User: My starting design is a 71-residue minibinder against the redox-sensing transcriptional repressor Rex from Caldicellulosiruptor saccharolyticus. How does it sit?

Target: MFKKKNVSLAVVRRLPRYLRYVEDLLNHDIMRISSSELSQRMGYTASQVRQDFNNFGGFGQQGYGYSTQVLYENLVKILGLDKNFKMIIVGVGNLGQALANYANFYKKGFRLVGLFDVDPQKVGKSIRNIKIQHIDELKDFIKKNDVDIGVLCVPSEVAQEVANLMVEGGIKGIWNFTAKEIEVKDDVVVENVHLIDSLMVLSYKLNEKLLEKQEASQK

Starting design: GIDELAREVGRLLRKRMRQGKRLSRADQNRLLRAAKQLAEADEADGDMEDDAEILKFASGYLKDEFERQNN

Co-folded model of the target and the binder:
């Protein structure tokens, strides 16, 4: 019987959700959890949870449960959160500023090390003690500082040009918030974020809650 | 009212798509305000804490888009 070495993206996309719950358990000094309890919290079956974890060696399962600390350590390692990846943000508009001020990056082990924009009114100002530099410095900064992740928050019309500058500097991954489909060489990883799609899903969820309240108030 | 916010956001996002990602200034303000009010209601409710962060980033994204279109 073979065990598949490549893990589906569906499994990978569930891992951050597992990590969030495990972090919550650790914060409340809960040292063990059953796969049944975890699956109830996640809305998955217990067998799904066990199958997900078996893709990565089972995470130290003992009987019906898991050590919370062992789960945490394995999830952190699998997600690469122990690497302390260096990040920059290109495009310091309203979105870029919101991301730059998001403290949870540091809690997850990411290091924001640079901010870049073309607007001379922004260059020289600081957010969280990180000075905004002009985009002309982008390529050299990435190279000098071995930057891992470039966050792309520029207008879609210039997104490919900026992505090319990041790649020329040696960026390893691009976290793309633009609507532009970015074409880069195969050894650069791209993760696309579709914020408007997420907002539409939230709208659906809230509308569902409103319909439930209306139905509950009827005889 | 609160029961209209979710439908208003959905309607305005659909209108934006039909109009080439453009809205009138009145509709832009309506959408940004509705998104803010949903984020505030979500934090108070406590059931949708992760969605509040998405709302904040999406609002920033939309505000950038509208500022470019208006200037």
């Amino acid at each position: 019987m073979f065990k598949k070495k490549n893990v589906s993206l569906a499994v990978v996309r569930r891992l951050p959700r597992y990590l969030r719950y495990v972090e919550d358990l650790l914060n409340h000094d809960i040292m063990r959890i059953s796969s049944s309890e975890l699956s109830q919290r996640m809305g998955y079956t217990a067998s799904q949870v066990r199958q997900d974890f078996n893709n990565f060696g089972g995470f130290g399962q003992q009987g019906y449960g898991y050590s919370t600390q062992v789960l945490y350590e394995n999830l952190v390692k699998i997600l690469g959160l122990d690497k302390n990846f260096k990040m920059i943000i290109v495009g310091v508009g309203n979105l870029g500023q919101a991301l730059a001020n998001y403290a949870n990056f540091y809690k997850k082990g990411f290091r924001l090390v640079g901010l870049f924009d073309v607007d001379p009114q922004k260059v020289g100002k600081s957010i969280r003690n990180i000075k905004i530099q002009h985009i002309d410095e982008l390529k050299d900064f990435i190279k000098k500082n071995d930057v891992d992740i470039g966050v792309l928050c520029v207008p879609s019309e210039v997104a490919q040009e900026v992505a090319n500058l990041m790649v020329e500097g040696g960026i390893k991954g691009i976290w793309n918030f633009t609507a532009k489909e970015i074409e880069v060489k195969d050894d650069v990883v791209v993760e696309n974020v579709h914020l408007i799609d997420s907002l539409m899903v939230l709208s659906y969820k809230l509308n569902e809650k409103l319909l439930e309240k209306q139905e509950a108030s009827q005889k | 009212g609160i029961d209209e916010l979710a439908r208003e956001v959905g309607r305005l996002l659909r209108k934006r798509m039909r109009q080439g990602k453009r809205l009138s200034r009145a509709d832009q303000n309506r959408l940004l305000r509705a998104a803010k009010q949903l984020a505030e209601a979500d934090e108070a409710d406590g059931d949708m804490e992760d969605d509040a962060e998405i709302l904040k980033f999406a609002s920033g994204y939309l505000k950038d888009e509208f500022e470019r279109q208006n200037n």

Expert: Every structure and outcome here is computed, with no measured affinity behind it. The binder's third helix lays Ile54, Leu55, Phe57, Ala58, Tyr61 and Leu62 on a largely hydrophobic target surface that includes Leu95, Leu195, Ile196 and Leu199. Binder Asp64 hydrogen-bonds to target Asn94 and Leu95. The first helix follows the target from Leu199 to Leu210, and the second touches target Leu206.

User: Binder Ile54 rests against target Ser198. Is I54L an upgrade?

Expert: Yes, a slight predicted upgrade, and it becomes the working design. Leu54 still meets Ser198, and binder Asp50 adds packing against target Arg20. Leucine's different branching may fit a little better.

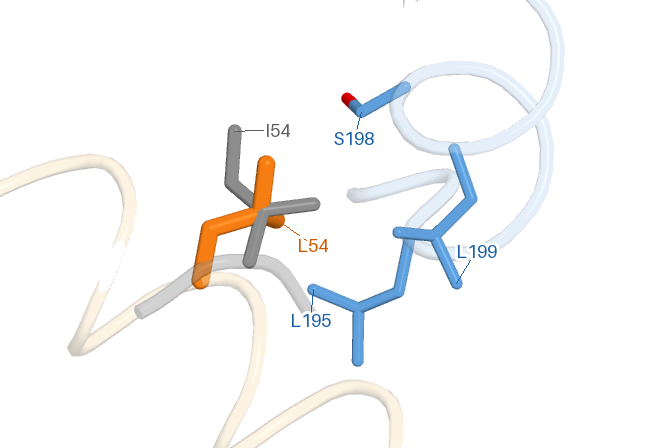
I54L beside target Leu195, Ser198 and Leu199, with the old side chain gray, the new one orange and target residues blue. Throughout, dashed lines are the polar contacts of just the one model drawn; a bond that most other predictions lack is treated as absent in the text.

User: In the first helix, Arg7 touches target Leu210, Leu13 meets target Leu199, and Arg16 grazes target Ile196. How does R7M+L13A+R16W stack up against the working design?

Expert: Roughly level in predicted binding, so it is set aside. Trp16 settles on target Ile196, while Met7 and Ala13 only brush target Asn207 and Met200, respectively. Salt bridges to target Arg20 and Lys213 disappear. Gains and losses may cancel.

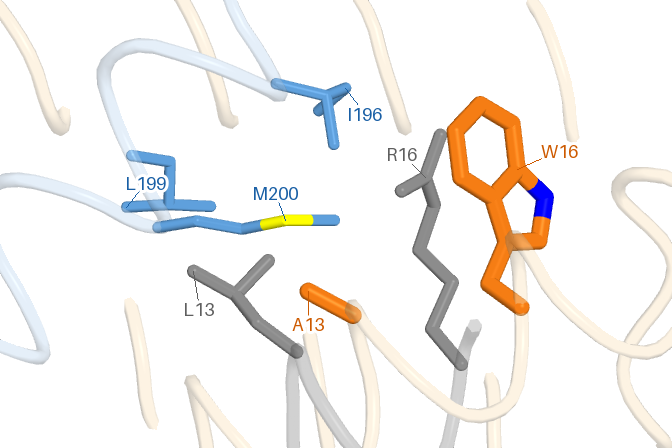
L13A and R16W near target Ile196, Leu199 and Met200.

User: Binder Tyr61 contacts target Leu95, Leu195 and Ile196. If I introduce Y61F, does binding go down?

Expert: Yes, predicted binding drops sharply, and Tyr61 stays. The variant has no reliable modelled placement, so contacts cannot explain why removing a hydroxyl costs so much here.

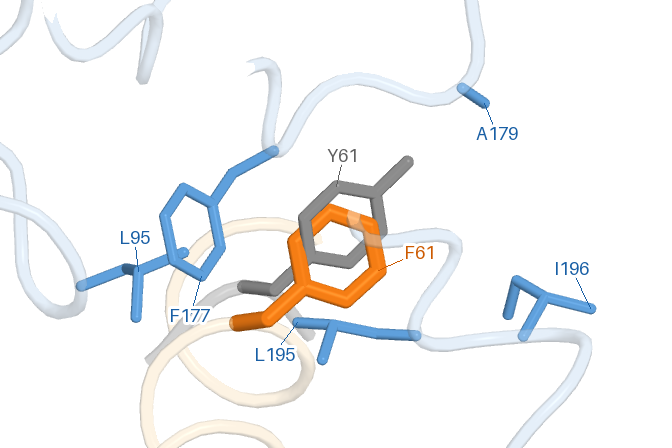
Y61F among target Leu95, Phe177, Ala179, Leu195 and Ile196.

User: In the working design, first-helix Asp3 forms a salt bridge with target Lys213. Is D3R bad news for binding?

Expert: No, the prediction is good news, and the swap is kept. Arg3 lies against target Leu210 and hydrogen-bonds to target Gln214. Its long side chain probably suits a spot where hydrophobic surface adjoins a polar partner. Binder Leu13, Arg16 and Leu54 also gain packing.

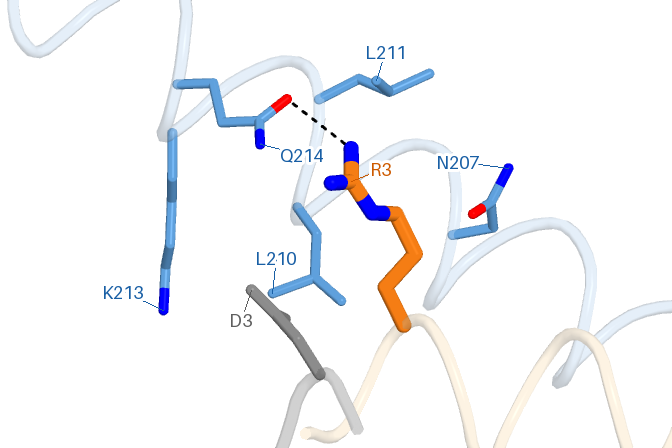
D3R with target Asn207, Leu210, Leu211, Lys213 and Gln214.

User: Gly60, in the third helix, hardly reaches target Asn94 and Leu95. Would binding be better or worse after G60A?

Expert: Neither, it is expected to be similar, so the swap is not adopted. Ala60 meets both residues, but binder Leu13 and Arg16 lose packing while other contacts form, perhaps leaving no net gain.

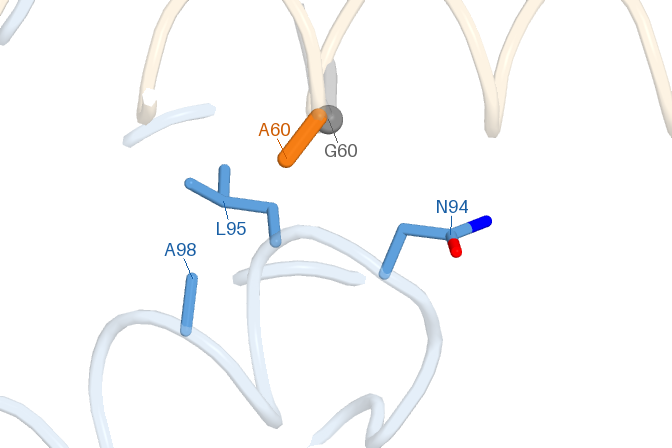
G60A facing target Asn94, Leu95 and Ala98.

User: Is Y61A an upgrade, replacing the binder ring that lies on target Leu95, Leu195 and Ile196?

Expert: No, a predicted downgrade, and it is dropped. Ala61 only skims Leu95 and Leu195 and loses Ile196. A methyl group likely leaves this hydrophobic patch underfilled.

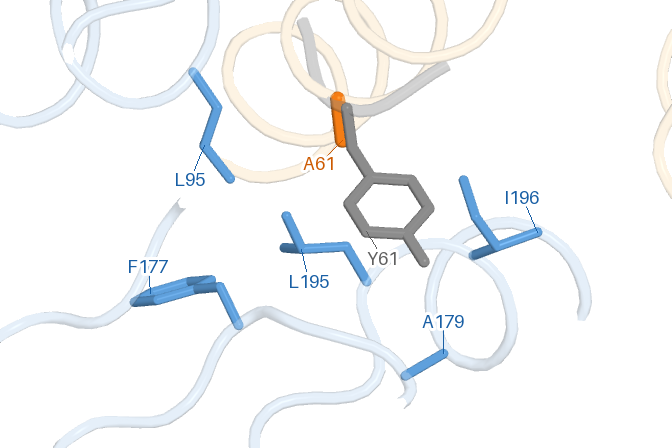
Y61A among target Leu95, Phe177, Ala179, Leu195 and Ile196.

User: How does G60Q compare with the working design, whose Gly60 just grazes target Asn94 and Leu95?

Expert: It falls behind in the predictions and is left out. Gln60 contacts both residues, yet binder Arg3, Val9 and Leu13 lose hydrophobic contacts. Accommodating glutamine may shift the binder in a way that new contacts elsewhere do not repay.

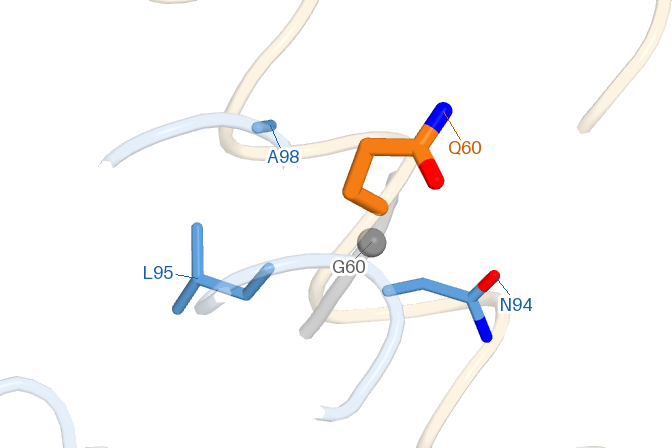
G60Q facing target Asn94, Leu95 and Ala98.

User: Binder Ile2 touches target Leu210, Ala6 has a backbone hydrogen bond to target Ser203, and Gly60 skims target Asn94 and Leu95. If I introduce I2R+A6L+G60H, does binding go down?

Expert: No, predicted binding holds steady, and the working design stands. Leu6 covers target Ser203, Leu206 and Leu210, and His60 reaches target Asn94, Leu95 and Ala98. Arg2 gives up Leu210 and scarcely meets Leu206. That loss may offset the added packing, but the swaps' effects cannot be separated.

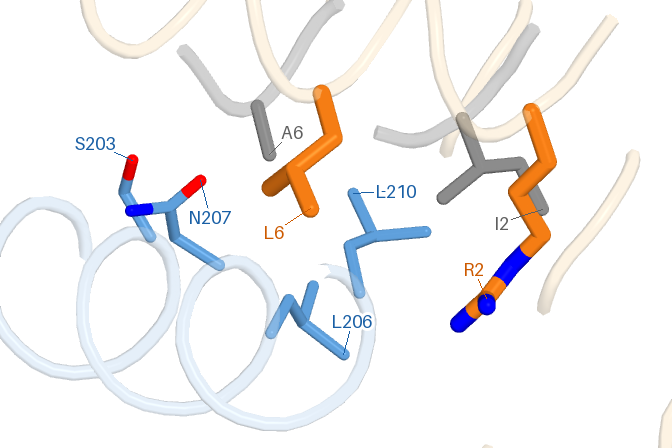
A6L and I2R near target Ser203, Leu206, Asn207 and Leu210.

User: Asp42, in the second helix, makes glancing contact with target Leu206. Is D42L bad news?

Expert: No, it is good news for modelled binding and joins the working design. Leu42 packs against Leu206 with no other contact changes. The likely gain comes from replacing a charge beside a hydrophobic residue with a matching nonpolar side chain.

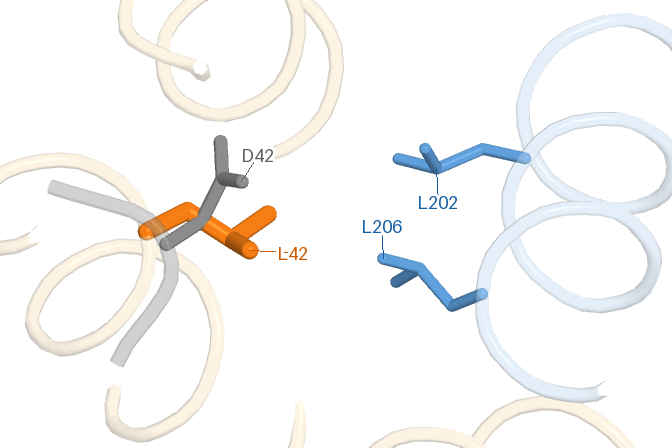
D42L beside target Leu202 and Leu206.

User: Along the third helix, Asp51 touches target Leu202, Glu53 touches target Tyr102, and Gly60 brushes target Asn94 and Leu95. Better or worse after D51Y+E53Q+G60A?

Expert: Slightly better, by prediction, and all three carry forward. Tyr51 and Gln53 keep the same partners, Ala60 makes fuller contact with its two, and binder Met48 reaches target Lys209. G60A alone is about neutral on an earlier background, so shedding two charges near nonpolar surface may help, though no single swap can be credited.

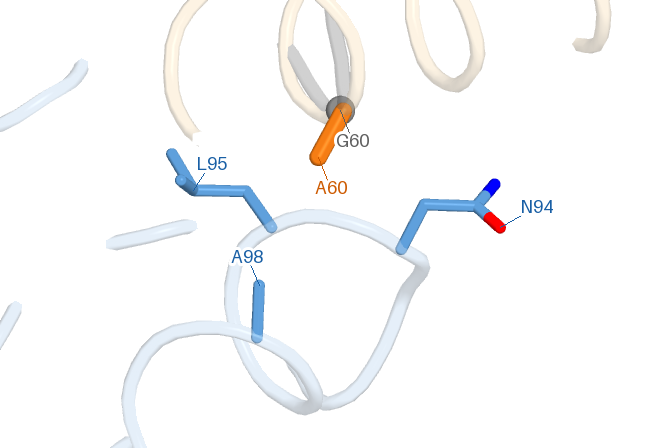
G60A with target Asn94, Leu95 and Ala98.

User: Binder Asp64 sits against target Gly93 and Asn94, hydrogen-bonding to the Asn94 side chain and the backbone of Asn94 and Leu95. Is D64I an upgrade?

Expert: No, a large predicted downgrade, so Asp64 stays. No dependable bound arrangement emerges. Isoleucine's side chain cannot make those hydrogen bonds, which suggests they anchor this end of the third helix.

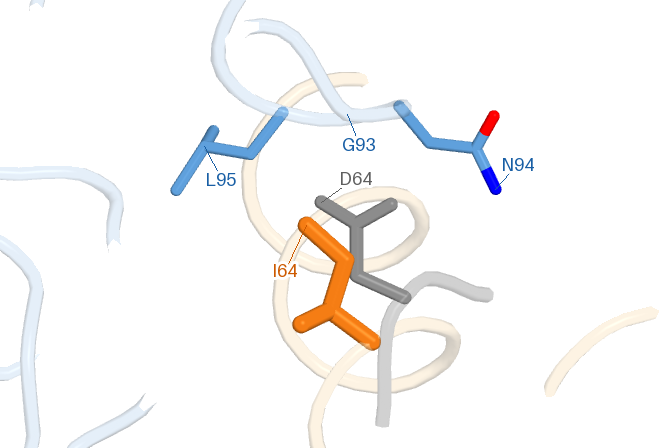
D64I beside target Gly93, Asn94 and Leu95.

User: Binder Arg16 now rests on target Ile196. How does R16W alone stack up?

Expert: About level in computed binding, and it is not kept. Trp16 also rests on Ile196. Binder Ile2 and Leu13 gain packing, while Ala6 loses its hydrogen bond to target Ser203. Arginine's hydrocarbon stem may already cover Ile196 adequately.

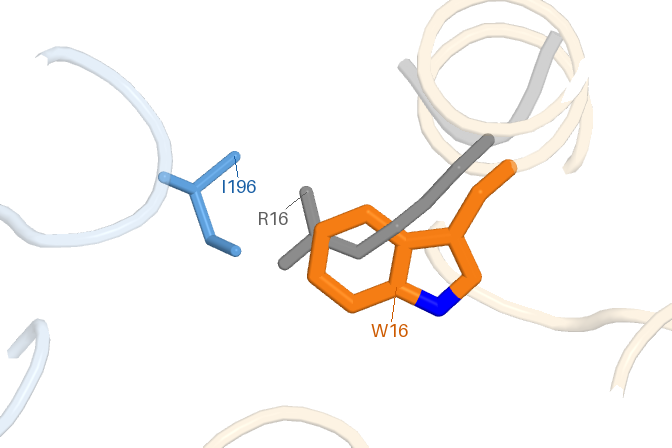
R16W next to target Ile196.

User: Third-helix Lys63 leans on target Asn94. Does binding go down with K63R?

Expert: No, it is predicted to hold steady, and Lys63 remains. Arg63 keeps the Asn94 contact, while the first helix gains a hydrogen bond and loses some packing. The two long, positive side chains seem interchangeable here.

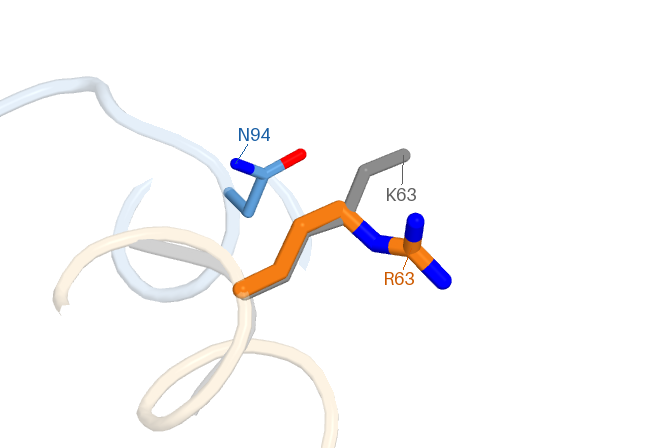
K63R next to target Asn94.

User: Leu55, also in the third helix, contacts target Leu199. Is L55V bad news?

Expert: No, good news for predicted binding, and it enters the working design. Val55 still touches Leu199, while binder Ala6 loses its bond to target Ser203 and binder Met48 leaves target Lys209. The contacts do not explain the gain, though a smaller side chain might let the helices settle more comfortably.

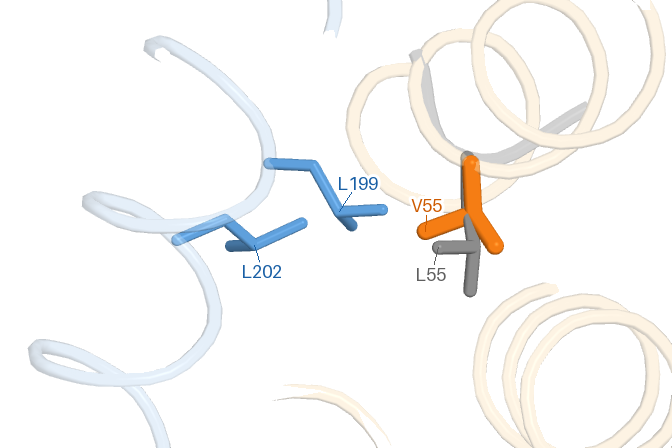
L55V beside target Leu199 and Leu202.

User: Binder Tyr61 still lies on target Leu95, Leu195 and Ile196. Would this working design bind better or worse after Y61F?

Expert: Neither, the prediction is similar, and tyrosine is retained. Phe61 keeps Leu95 and Ile196 but not Leu195, and binder Arg3 and Val55 lose their contacts with target Gln214 and Leu199, respectively. Given the same swap's earlier steep drop, the hydroxyl's importance may depend on the surrounding sequence, or that drop may reflect uncertain modelling.

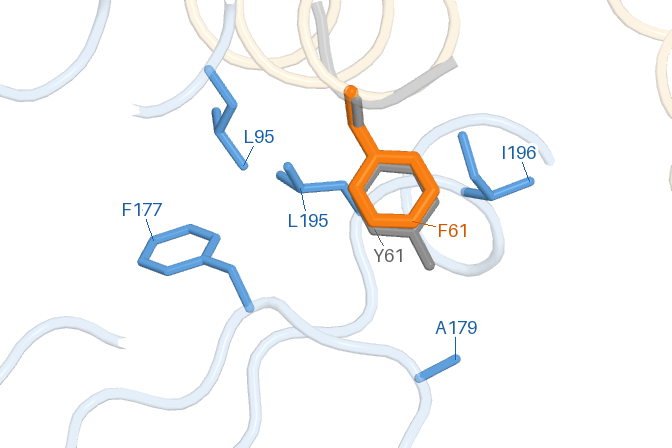
Y61F with target Leu95, Phe177, Ala179, Leu195 and Ile196.

User: Which design ranks best overall?

Expert: The one carrying D3R+D42L+D51Y+E53Q+I54L+L55V+G60A. It is predicted to bind far better than the start, with a confidently modelled interface.

Its sequence: GIRELAREVGRLLRKRMRQGKRLSRADQNRLLRAAKQLAEALEADGDMEDYAQLVKFASAYLKDEFERQNN

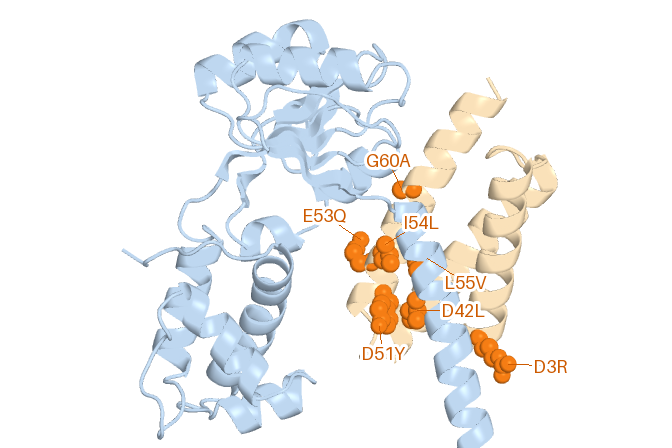
The whole final complex, with the target pale blue, the binder pale orange and side chains that differ from the start as orange spheres.

User: What does this target want from a binder?

Expert: The predictions favor a hydrophobic face with polar contacts at both ends. At its center are binder Phe57, which is never varied, and an aromatic ring at 61, most dependably tyrosine, over target Leu95, Leu195 and Ile196. Binder Leu54 and Val55 suit the stretch from target Ser198 to Leu202, and Leu42 suits target Leu206. Binder Tyr51, Gln53 and Ala60 help slightly as a group. At one end, Asp64 bonds to target Asn94 and Leu95. At the other, Arg3 spans target Leu210 and Gln214.

The predictions argue against isoleucine at binder position 64, alanine at 61, glutamine at 60, and aspartate at 3 or 42. They show no clear benefit from tryptophan at 16 or arginine at 63, so a larger side chain alone is no reason to expect tighter binding.